# Antibody Fv design against SWC7

The target is SWR1-complex protein 7 (SWC7) from *Kluyveromyces lactis*.

Target sequence (residues cited without a prefix): MSTQNDSIALLLLQITLYHQQELAHADSSLSLDELLVEPIVDNTVVEKFTSHSMVQIYAPELAPLNIRSIKGLISDLFTNTNIQEPKNLITLANHYYSERLNYLQEEKIPELIQQMKDEYRKLAE

Starting Fv (heavy chain H: and light chain L:, each numbered sequentially): VH: EVQLVESGGGLVQPGGSLRLSCAASGFTFSSYSMNWVRQAPGKGLEWVSYISSDSDYIYYADSVKGRFTISRDNAKNSLSLQMNSLRDEDTAVYYCARESTSVTGWYHTYYGMDVWGQGTTVTVSS VL: DIQMTQSPSSVSASVGDRVTITCRASQGIRSWLAWYQQKPGKAPKFLIYKASSLQSGVPSRFSGSGSGTDFTLTISSLQPEDFATYYCQQANRYPYTFGGGTKVEIK

Co-folded model of the target and the binder:
């Protein structure tokens, strides 16, 4: 249950993060720094999440959720995730990614973990 | 070997249509955003259009908006550009170009275009 | 739209010379600038991303610098294979825009 929740949380955070990047790149009145803390959640985010194969297969109870419920899930991630860093989409995604890799650490590659952390840091610049 | 190969260029009259194709090989096409970039004879580079890996984010240069349609088929590793209502100023070499991305593919890095095809020539002339 | 102004439009140089090409953005683009090399009849080749990071396989004589609005590509010791046209490109906003190009010719 917690492993499924971590993978689903990471998926929702990734979809939401990518959406903010594209919105900010397309609209000069939007600030990515602000969107990372208070993301715009619209039908694009909802449709990408609820139609995703991971949701359909591993969390089918989430597939019929509407935009209000998806906004609630994102709000819950901000409220309930315990991390030391200031909370934003990047630091939350890093947390769930690290939690995921910790479960796989006995099977998985340390250099992949380092590579992914470097990519997140480059995005935050 | 990472490769992009464009096709579908040719001679067309103003107001006509062409469909360009780009065949991708040697990499996981479905993990990369793609661009079309054109170069008129003796001129510089002009970005034409962008499509995200899942087709959910699509953008056009103002000069082609409403006339050109970018699309992709990830099952066939192909990128397309449908060009309608062609004008003399659309005469160019058209390149497909792969957007550089991180290993994870979870976010857009905006690094630029790291792999380019050799181009296909479109000539719009009466 | 963000306009990119490259200078000079051309430069004549000898093998071994230090060549500097500048690129200026009409508004701030942070460090989201790429450099490309294009030889006649060929597709552009990706050189530099994020203003200063060398793409894999690019010789160390190429370097980039700058942030905000003013950017520089430097070739520290020009080689025969470096005669080409060079383009900058911003990736800070859609539409992506290129500079007008700088042609590097042998003196």
């Amino acid at each position: 249950m917690s492993t499924q929740n971590d993978s689903i949380a990471l998926l929702l955070l990734q979809i939401t993060l990518y959406h903010q990047q594209e919105l900010a790149h397309a609209d000069s009145s939007l600030s990515l720094d602000e969107l990372l803390v208070e993301p715009i959640v619209d039908n694009t985010v909802v449709e990408k999440f609820t139609s995703h194969s991971m949701v359909q297969i591993y969390a089918p109870e989430l597939a019929p959720l509407n935009i209000r419920s998806i906004k609630g899930l994102i709000s819950d991630l901000f409220t309930n995730t315990n991390i030391q860093e200031p909370k934003n989409l990047i630091t939350l995604a890093n947390h769930y990614y690290s939690e995921r890799l910790n479960y796989l650490q006995e099977e998985k590659i340390p250099e992949l973990i380092q590579q992914m952390k470097d990519e997140y840091r480059k995005l935050a610049e | 070997e990472v490769q992009l190969v464009e096709s579908g260029g040719g001679l067309v009259q103003p107001g006509g249509s062409l469909r360009l194709s780009c065949a991708a090989s040697g990499f996981t096409f479905s993990s990369y955003s793609m661009n079309w970039v054109r170069q008129a004879p003796g001129k510089g580079l002009e970005w034409v259009s962008y499509i995200s890996s899942d087709s959910d984010y699509i953008y056009y240069a103002d000069s082609v908006k409403g006339r050109f349609t970018i699309s992709r088929d990830n099952a066939k590793n192909s990128l397309s550009l449908q060009m309608n209502s062609l004008r003399d100023e659309d005469t160019a070499v058209y390149y497909c170009a792969r957007e550089s991305t991180s290993v994870t593919g979870w976010y857009h890095t905006y690094y630029g275009m790291d792999v380019w095809g050799q181009g296909t020539t479109v000539t719009v002339s009466s | 739209d963000i306009q990119m102004t490259q200078s000079p439009s051309s430069v004549s140089a000898s093998v071994g010379d230090r060549v500097t090409i500048t690129c200026r953005a009409s508004q701030g683009i942070r460090s989201w600038l790429a450099w490309y090399q294009q030889k006649p009849g060929k597709a552009p080749k990706f050189l530099i991303y994020k203003a200063s990071s060398l793409q894999s396989g690019v010789p160390s004589r190429f370097s980039g610098s700058g942030s905000g609005t003013d950017f520089t590509l430097t070739i520290s010791s020009l080689q025969p294979e470096d005669f080409a046209t060079y383009y900058c490109q911003q990736a800070n906003r859609y539409p992506y825009t290129f500079g007008g190009g700088t042609k590097v010719e042998i003196k």

All complexes are computer models, and the binding outcomes drawn from them are predictions rather than measurements.

## Candidate 1

Replacing Y to E at positions H:57 and H:107 and N to S at position L:92 gives a design that ranks far worse than the start. Originally, H:Y57 rests against target Y18, H19 and E22 and hydrogen-bonds to H19, H:Y107 touches L17, and L:N92 makes a backbone hydrogen bond to H25. The new complex cannot be modelled reliably. Exchanging aromatic packing for negative charges, one beside E22, is a plausible cause.

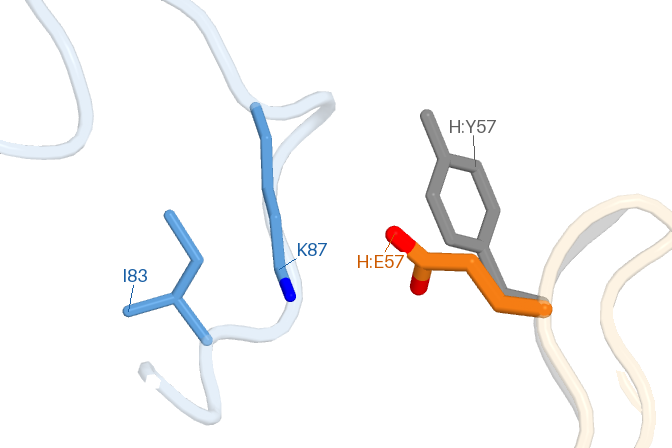
Y to E at position H:57, with the old binder overlaid on the new pose, the old side chain gray, the new one orange, and target I83 and K87 blue. These views use one predicted model apiece and draw its polar contacts as dashes; the text follows the consensus of the predictions, so the two can differ.

## Candidate 2

With Y to L at position H:107, H to Y at position H:108 and T to E at position H:109, computed binding goes up, and this candidate becomes the current lead. H:L107 keeps the L17 contact and adds Q21 and I90, while neighbouring H:W106 gains L17 packing and a hydrogen bond to N94. H:Y108 retains Y18 packing and the backbone bond to Q21 but loses the bond to E22. H:E109 makes no lasting contact. Leucine may fit the hydrophobic patch better, although its effect is not isolated.

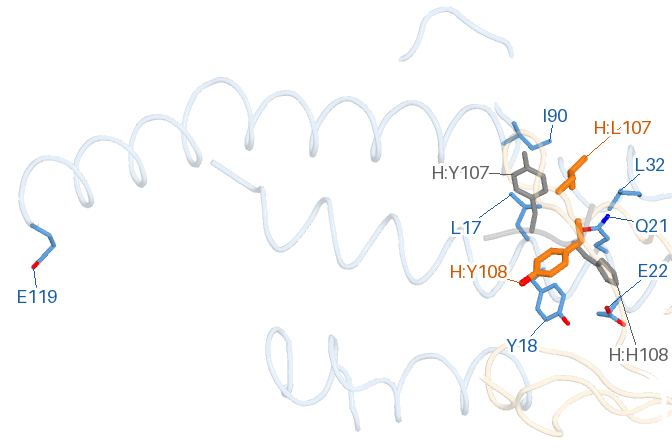
Y to L at position H:107 and H to Y at position H:108, with target residues including L17, Y18, Q21, E22 and I90.

## Candidate 3

S to N at position H:33, Y to H at position H:108 and A to Y at position L:91 leave the ranking about level, so the lead stays. H:N33 only grazes Y18, and H:H108 makes the same contacts as tyrosine. L:91 keeps its backbone bond to target H25, which may explain its tolerance of a larger side chain.

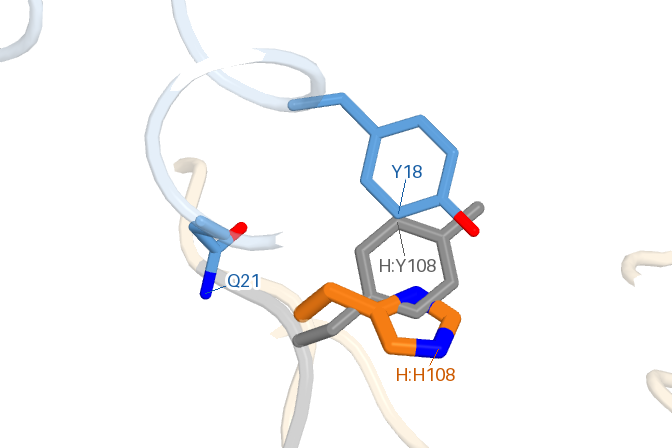
Y to H at position H:108, with target Y18 and Q21.

## Candidate 4

Pairing S to N at position H:33 with Y to Q at position H:108 leaves computed binding essentially unchanged, and neither is kept. Glutamine loses the packing against Y18 but preserves the backbone bond to Q21, while L:R93 and L:Y96 gain contacts with target H25. A ring at H:108 thus appears dispensable, or its loss is offset.

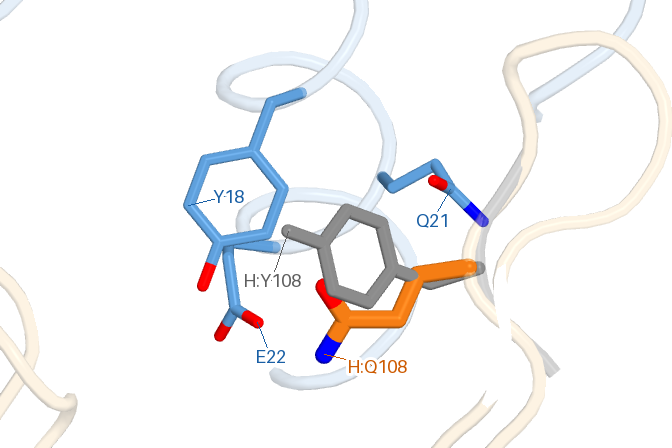
Y to Q at position H:108, with target Y18, Q21 and E22.

## Candidate 5

This candidate combines S to N at position H:33, S to K at position H:55 and Y to H at position H:108, and ranks alongside the current lead without displacing it. Neither residue at H:55 engages the target steadily, and histidine again preserves the Y18 and Q21 contacts.

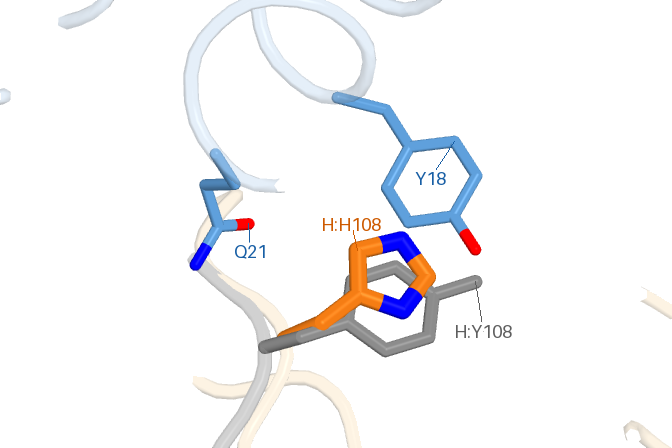
Y to H at position H:108, beside target Y18 and Q21.

## Candidate 6

With Y to V at position H:57 and W to L at position H:106, the Fv is expected to be a far weaker binder. In the lead, H:Y57 spans target Y18, H19, E22 and T44, while H:W106 covers L10, Q14, L17, A93 and Y97. No dependable pose emerges for the variant. Smaller aliphatic side chains probably cannot replace these broad rings or their hydrogen bonds to target H19 and N94.

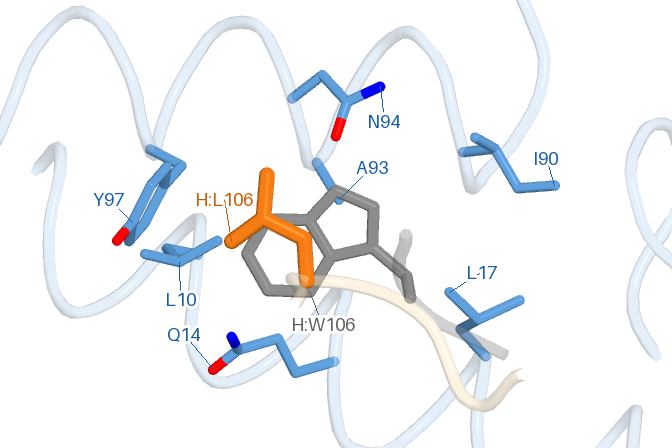
W to L at position H:106, with target L10, Q14, L17, I90, A93, N94 and Y97.

## Candidate 7

After D to Q at position H:56, A to L at position L:91 and Y to S at position L:96, the modelled interaction gets weaker. Neutral H:Q56 still touches K48 but forfeits the salt bridge. L:L91 retains the backbone bond to target H25, whereas L:S96 loses a marginal contact with that residue. The missing charge pair is a likely cause, though the light-chain replacements may contribute.

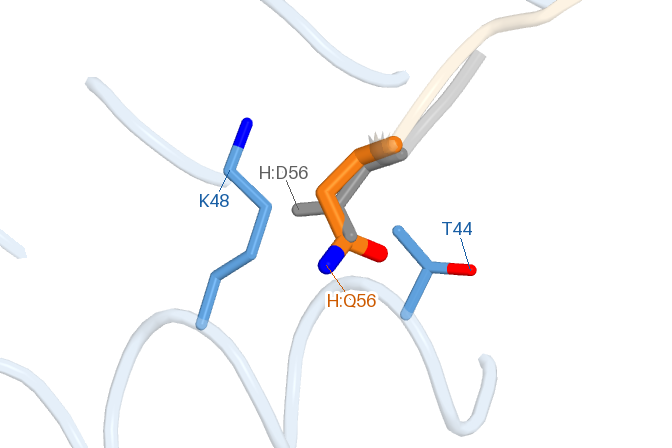
D to Q at position H:56, with target T44 and K48.

## Candidate 8

Together, S to N at position H:33, S to K at position H:102 and Y to H at position H:108 are expected to help slightly, and all are carried forward. H:N33 brushes Y18, H:H108 keeps the Y18 and Q21 contacts, and H:K102 has no steady partner. Elsewhere, L:Y96 gains packing and a hydrogen bond with target H25, which L:R93 also now touches, while H:W106 loses L17. The replaced residues' own contacts do not explain the gain.

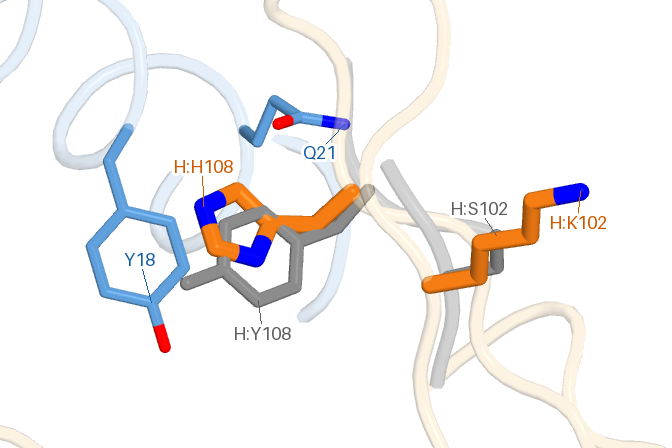
Y to H at position H:108 and S to K at position H:102, with target Y18 and Q21.

## Candidate 9

K to S at position H:102, Y to W at position H:110 and N to Y at position L:92 make little difference to computed binding and are not adopted. H:W110 keeps the target H25 contact and trades a hydrogen bond to E22 for packing against Q21 and E22. H:Y50 gains a bond to E22, possibly compensating. The backbone bond from L:92 persists.

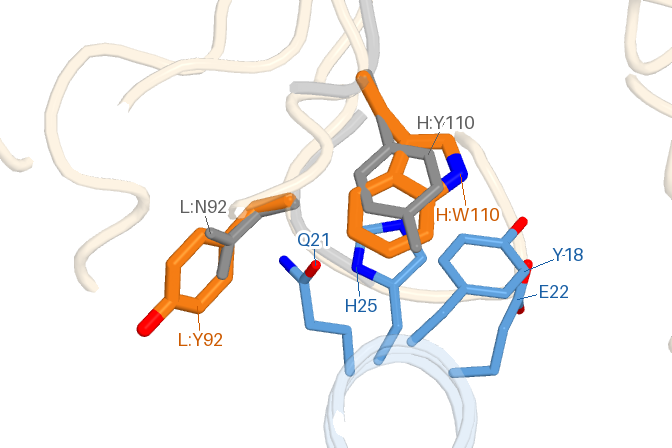
Y to W at position H:110 and N to Y at position L:92, with target Y18, Q21, E22 and H25.

## Candidate 10

Combining Y to W at position H:57, K to S at position H:102 and N to Y at position L:92 yields a candidate that ranks far worse than the current lead. Tryptophan touches target H19, E22 and L23, but loses Y18, T44 and the hydrogen bond to H19. Because the other two replacements are tolerated in candidate 9, the likeliest reading is that H:57 needs tyrosine's shape and hydroxyl.

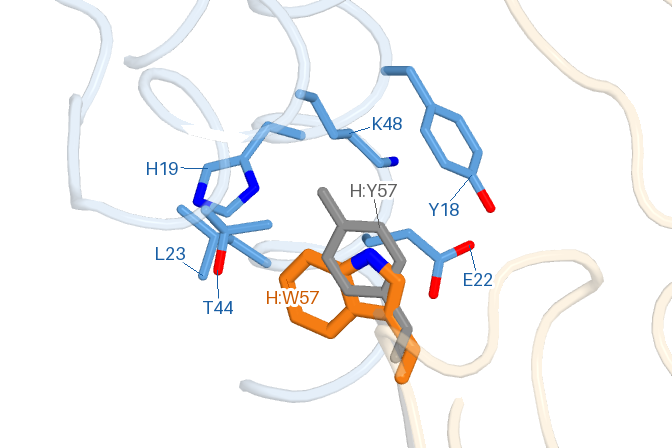
Y to W at position H:57, with target Y18, H19, E22, L23, T44 and K48.

## Candidate 11

With S to K at position H:55, A to N at position L:34 and N to Y at position L:92, computed binding goes down sharply. The modelled pose is unreliable, and neither H:S55 nor L:A34 steadily contacts the target in the lead, so contacts offer no explanation. Only L:N34 is absent from earlier neutral candidates. It may disturb packing within the Fv.

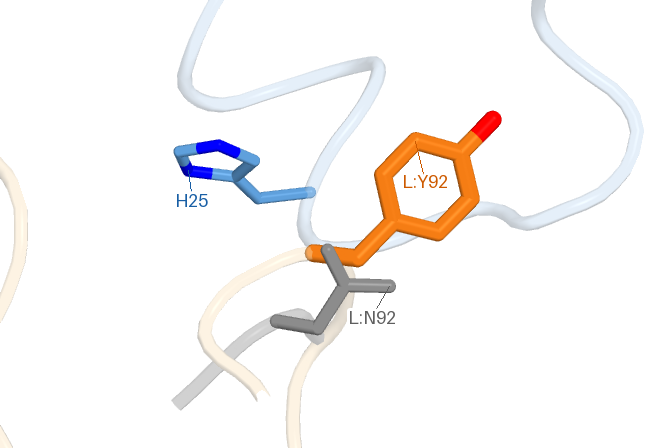
N to Y at position L:92, with target H25.

## Candidate 12

Y to W at position H:110 and N to H at position L:92 leave the modelled interaction about as strong, and the lead stands. Tryptophan again exchanges the E22 hydrogen bond for wider packing, with H:Y50 bonding to E22 instead. L:H92 maintains the backbone bond to target H25, although L:R93 and L:Y96 lose their packing there.

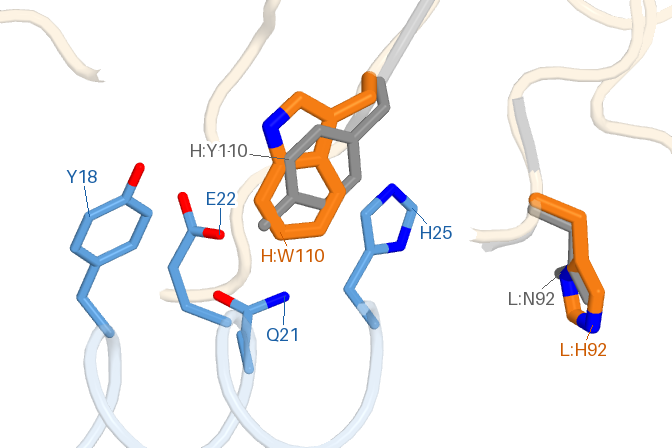
Y to W at position H:110 and N to H at position L:92, with target Y18, Q21, E22 and H25.

## Candidate 13

Carrying E to D at position H:99 and N to H at position L:92, this candidate ranks slightly better and becomes the current lead. H:99 has no stable target contact before or after, and L:92 keeps its backbone bond. H:Y59 gains a hydrogen bond to E22, while L:R93 loses its packing against target H25. The benefit may be indirect and cannot be assigned to either replacement.

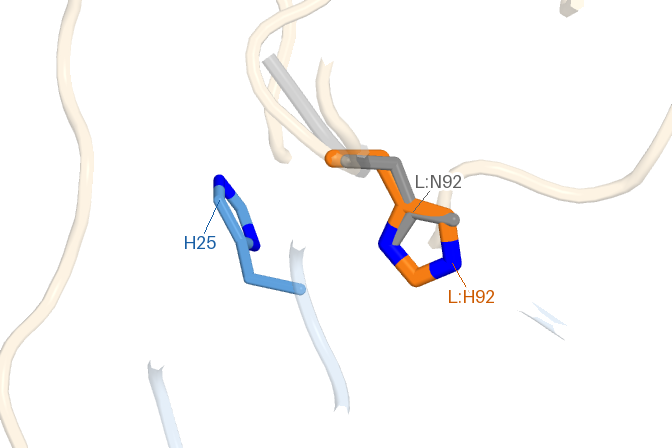
N to H at position L:92, with target H25.

## Candidate 14

W to L at position H:106 and L to Q at position H:107 are together expected to hurt, and are not kept. H:L106 still touches Q14, A93, N94 and Y97, but loses L10 and the hydrogen bond to N94. H:Q107 keeps I90 but loses Q21. Reduced hydrophobic coverage and the missing bond plausibly account for the decline.

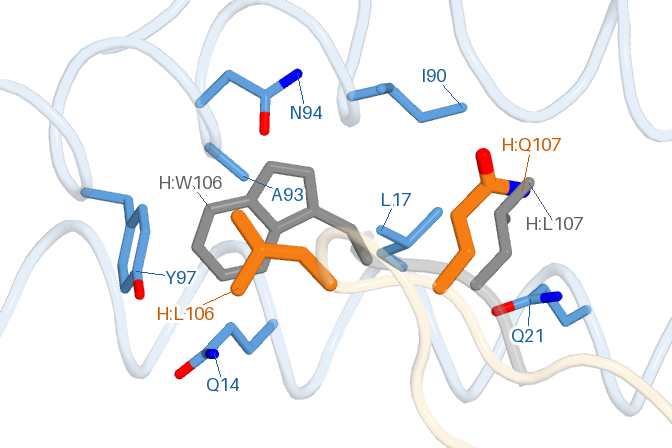
W to L at position H:106 and L to Q at position H:107, with target Q14, L17, Q21, I90, A93, N94 and Y97.

## Final design and target preferences

Candidate 13 is the best overall and ranks far better than the start, with a confidently modelled interface. It carries H:N33, H:D99, H:K102, H:L107, H:E109 and L:H92, with H:108 restored to histidine.

Final Fv: VH: EVQLVESGGGLVQPGGSLRLSCAASGFTFSSYNMNWVRQAPGKGLEWVSYISSDSDYIYYADSVKGRFTISRDNAKNSLSLQMNSLRDEDTAVYYCARDSTKVTGWLHEYYGMDVWGQGTTVTVSS VL: DIQMTQSPSSVSASVGDRVTITCRASQGIRSWLAWYQQKPGKAPKFLIYKASSLQSGVPSRFSGSGSGTDFTLTISSLQPEDFATYYCQQAHRYPYTFGGGTKVEIK

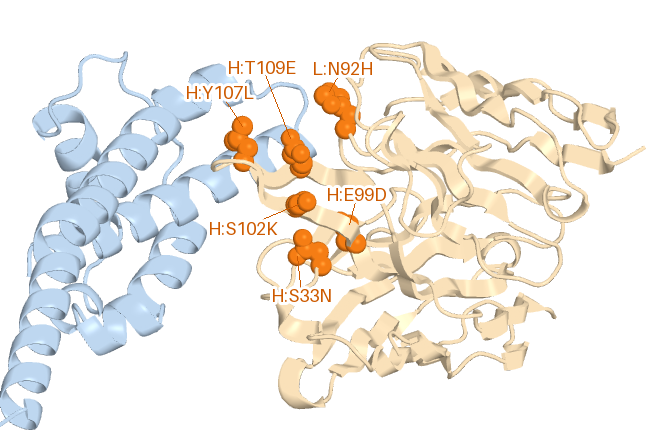
The final complex, with the target pale blue, the binder pale orange and side chains that differ from the start as orange spheres.

The predictions favor tyrosine at H:57 against target Y18, H19 and E22, tryptophan at H:106 reaching L10, N94 and Y97, and leucine at H:107 beside Q21 and I90. They also favor keeping the aspartates at H:54 and H:56 opposite K48, although only H:56 is varied. Target E22 and H25 are held by an aromatic group comprising H:Y59, H:Y110, L:Y94 and L:Y96, with tryptophan tolerated at H:110. H:108 and L:92 form backbone hydrogen bonds and accept several side chains.

The changes to avoid are replacing H:Y57, shrinking H:W106, placing glutamate or glutamine at H:107, neutralizing H:D56 and, more tentatively, introducing asparagine at L:34. Each of these preferences is inferred from replacements made in combination.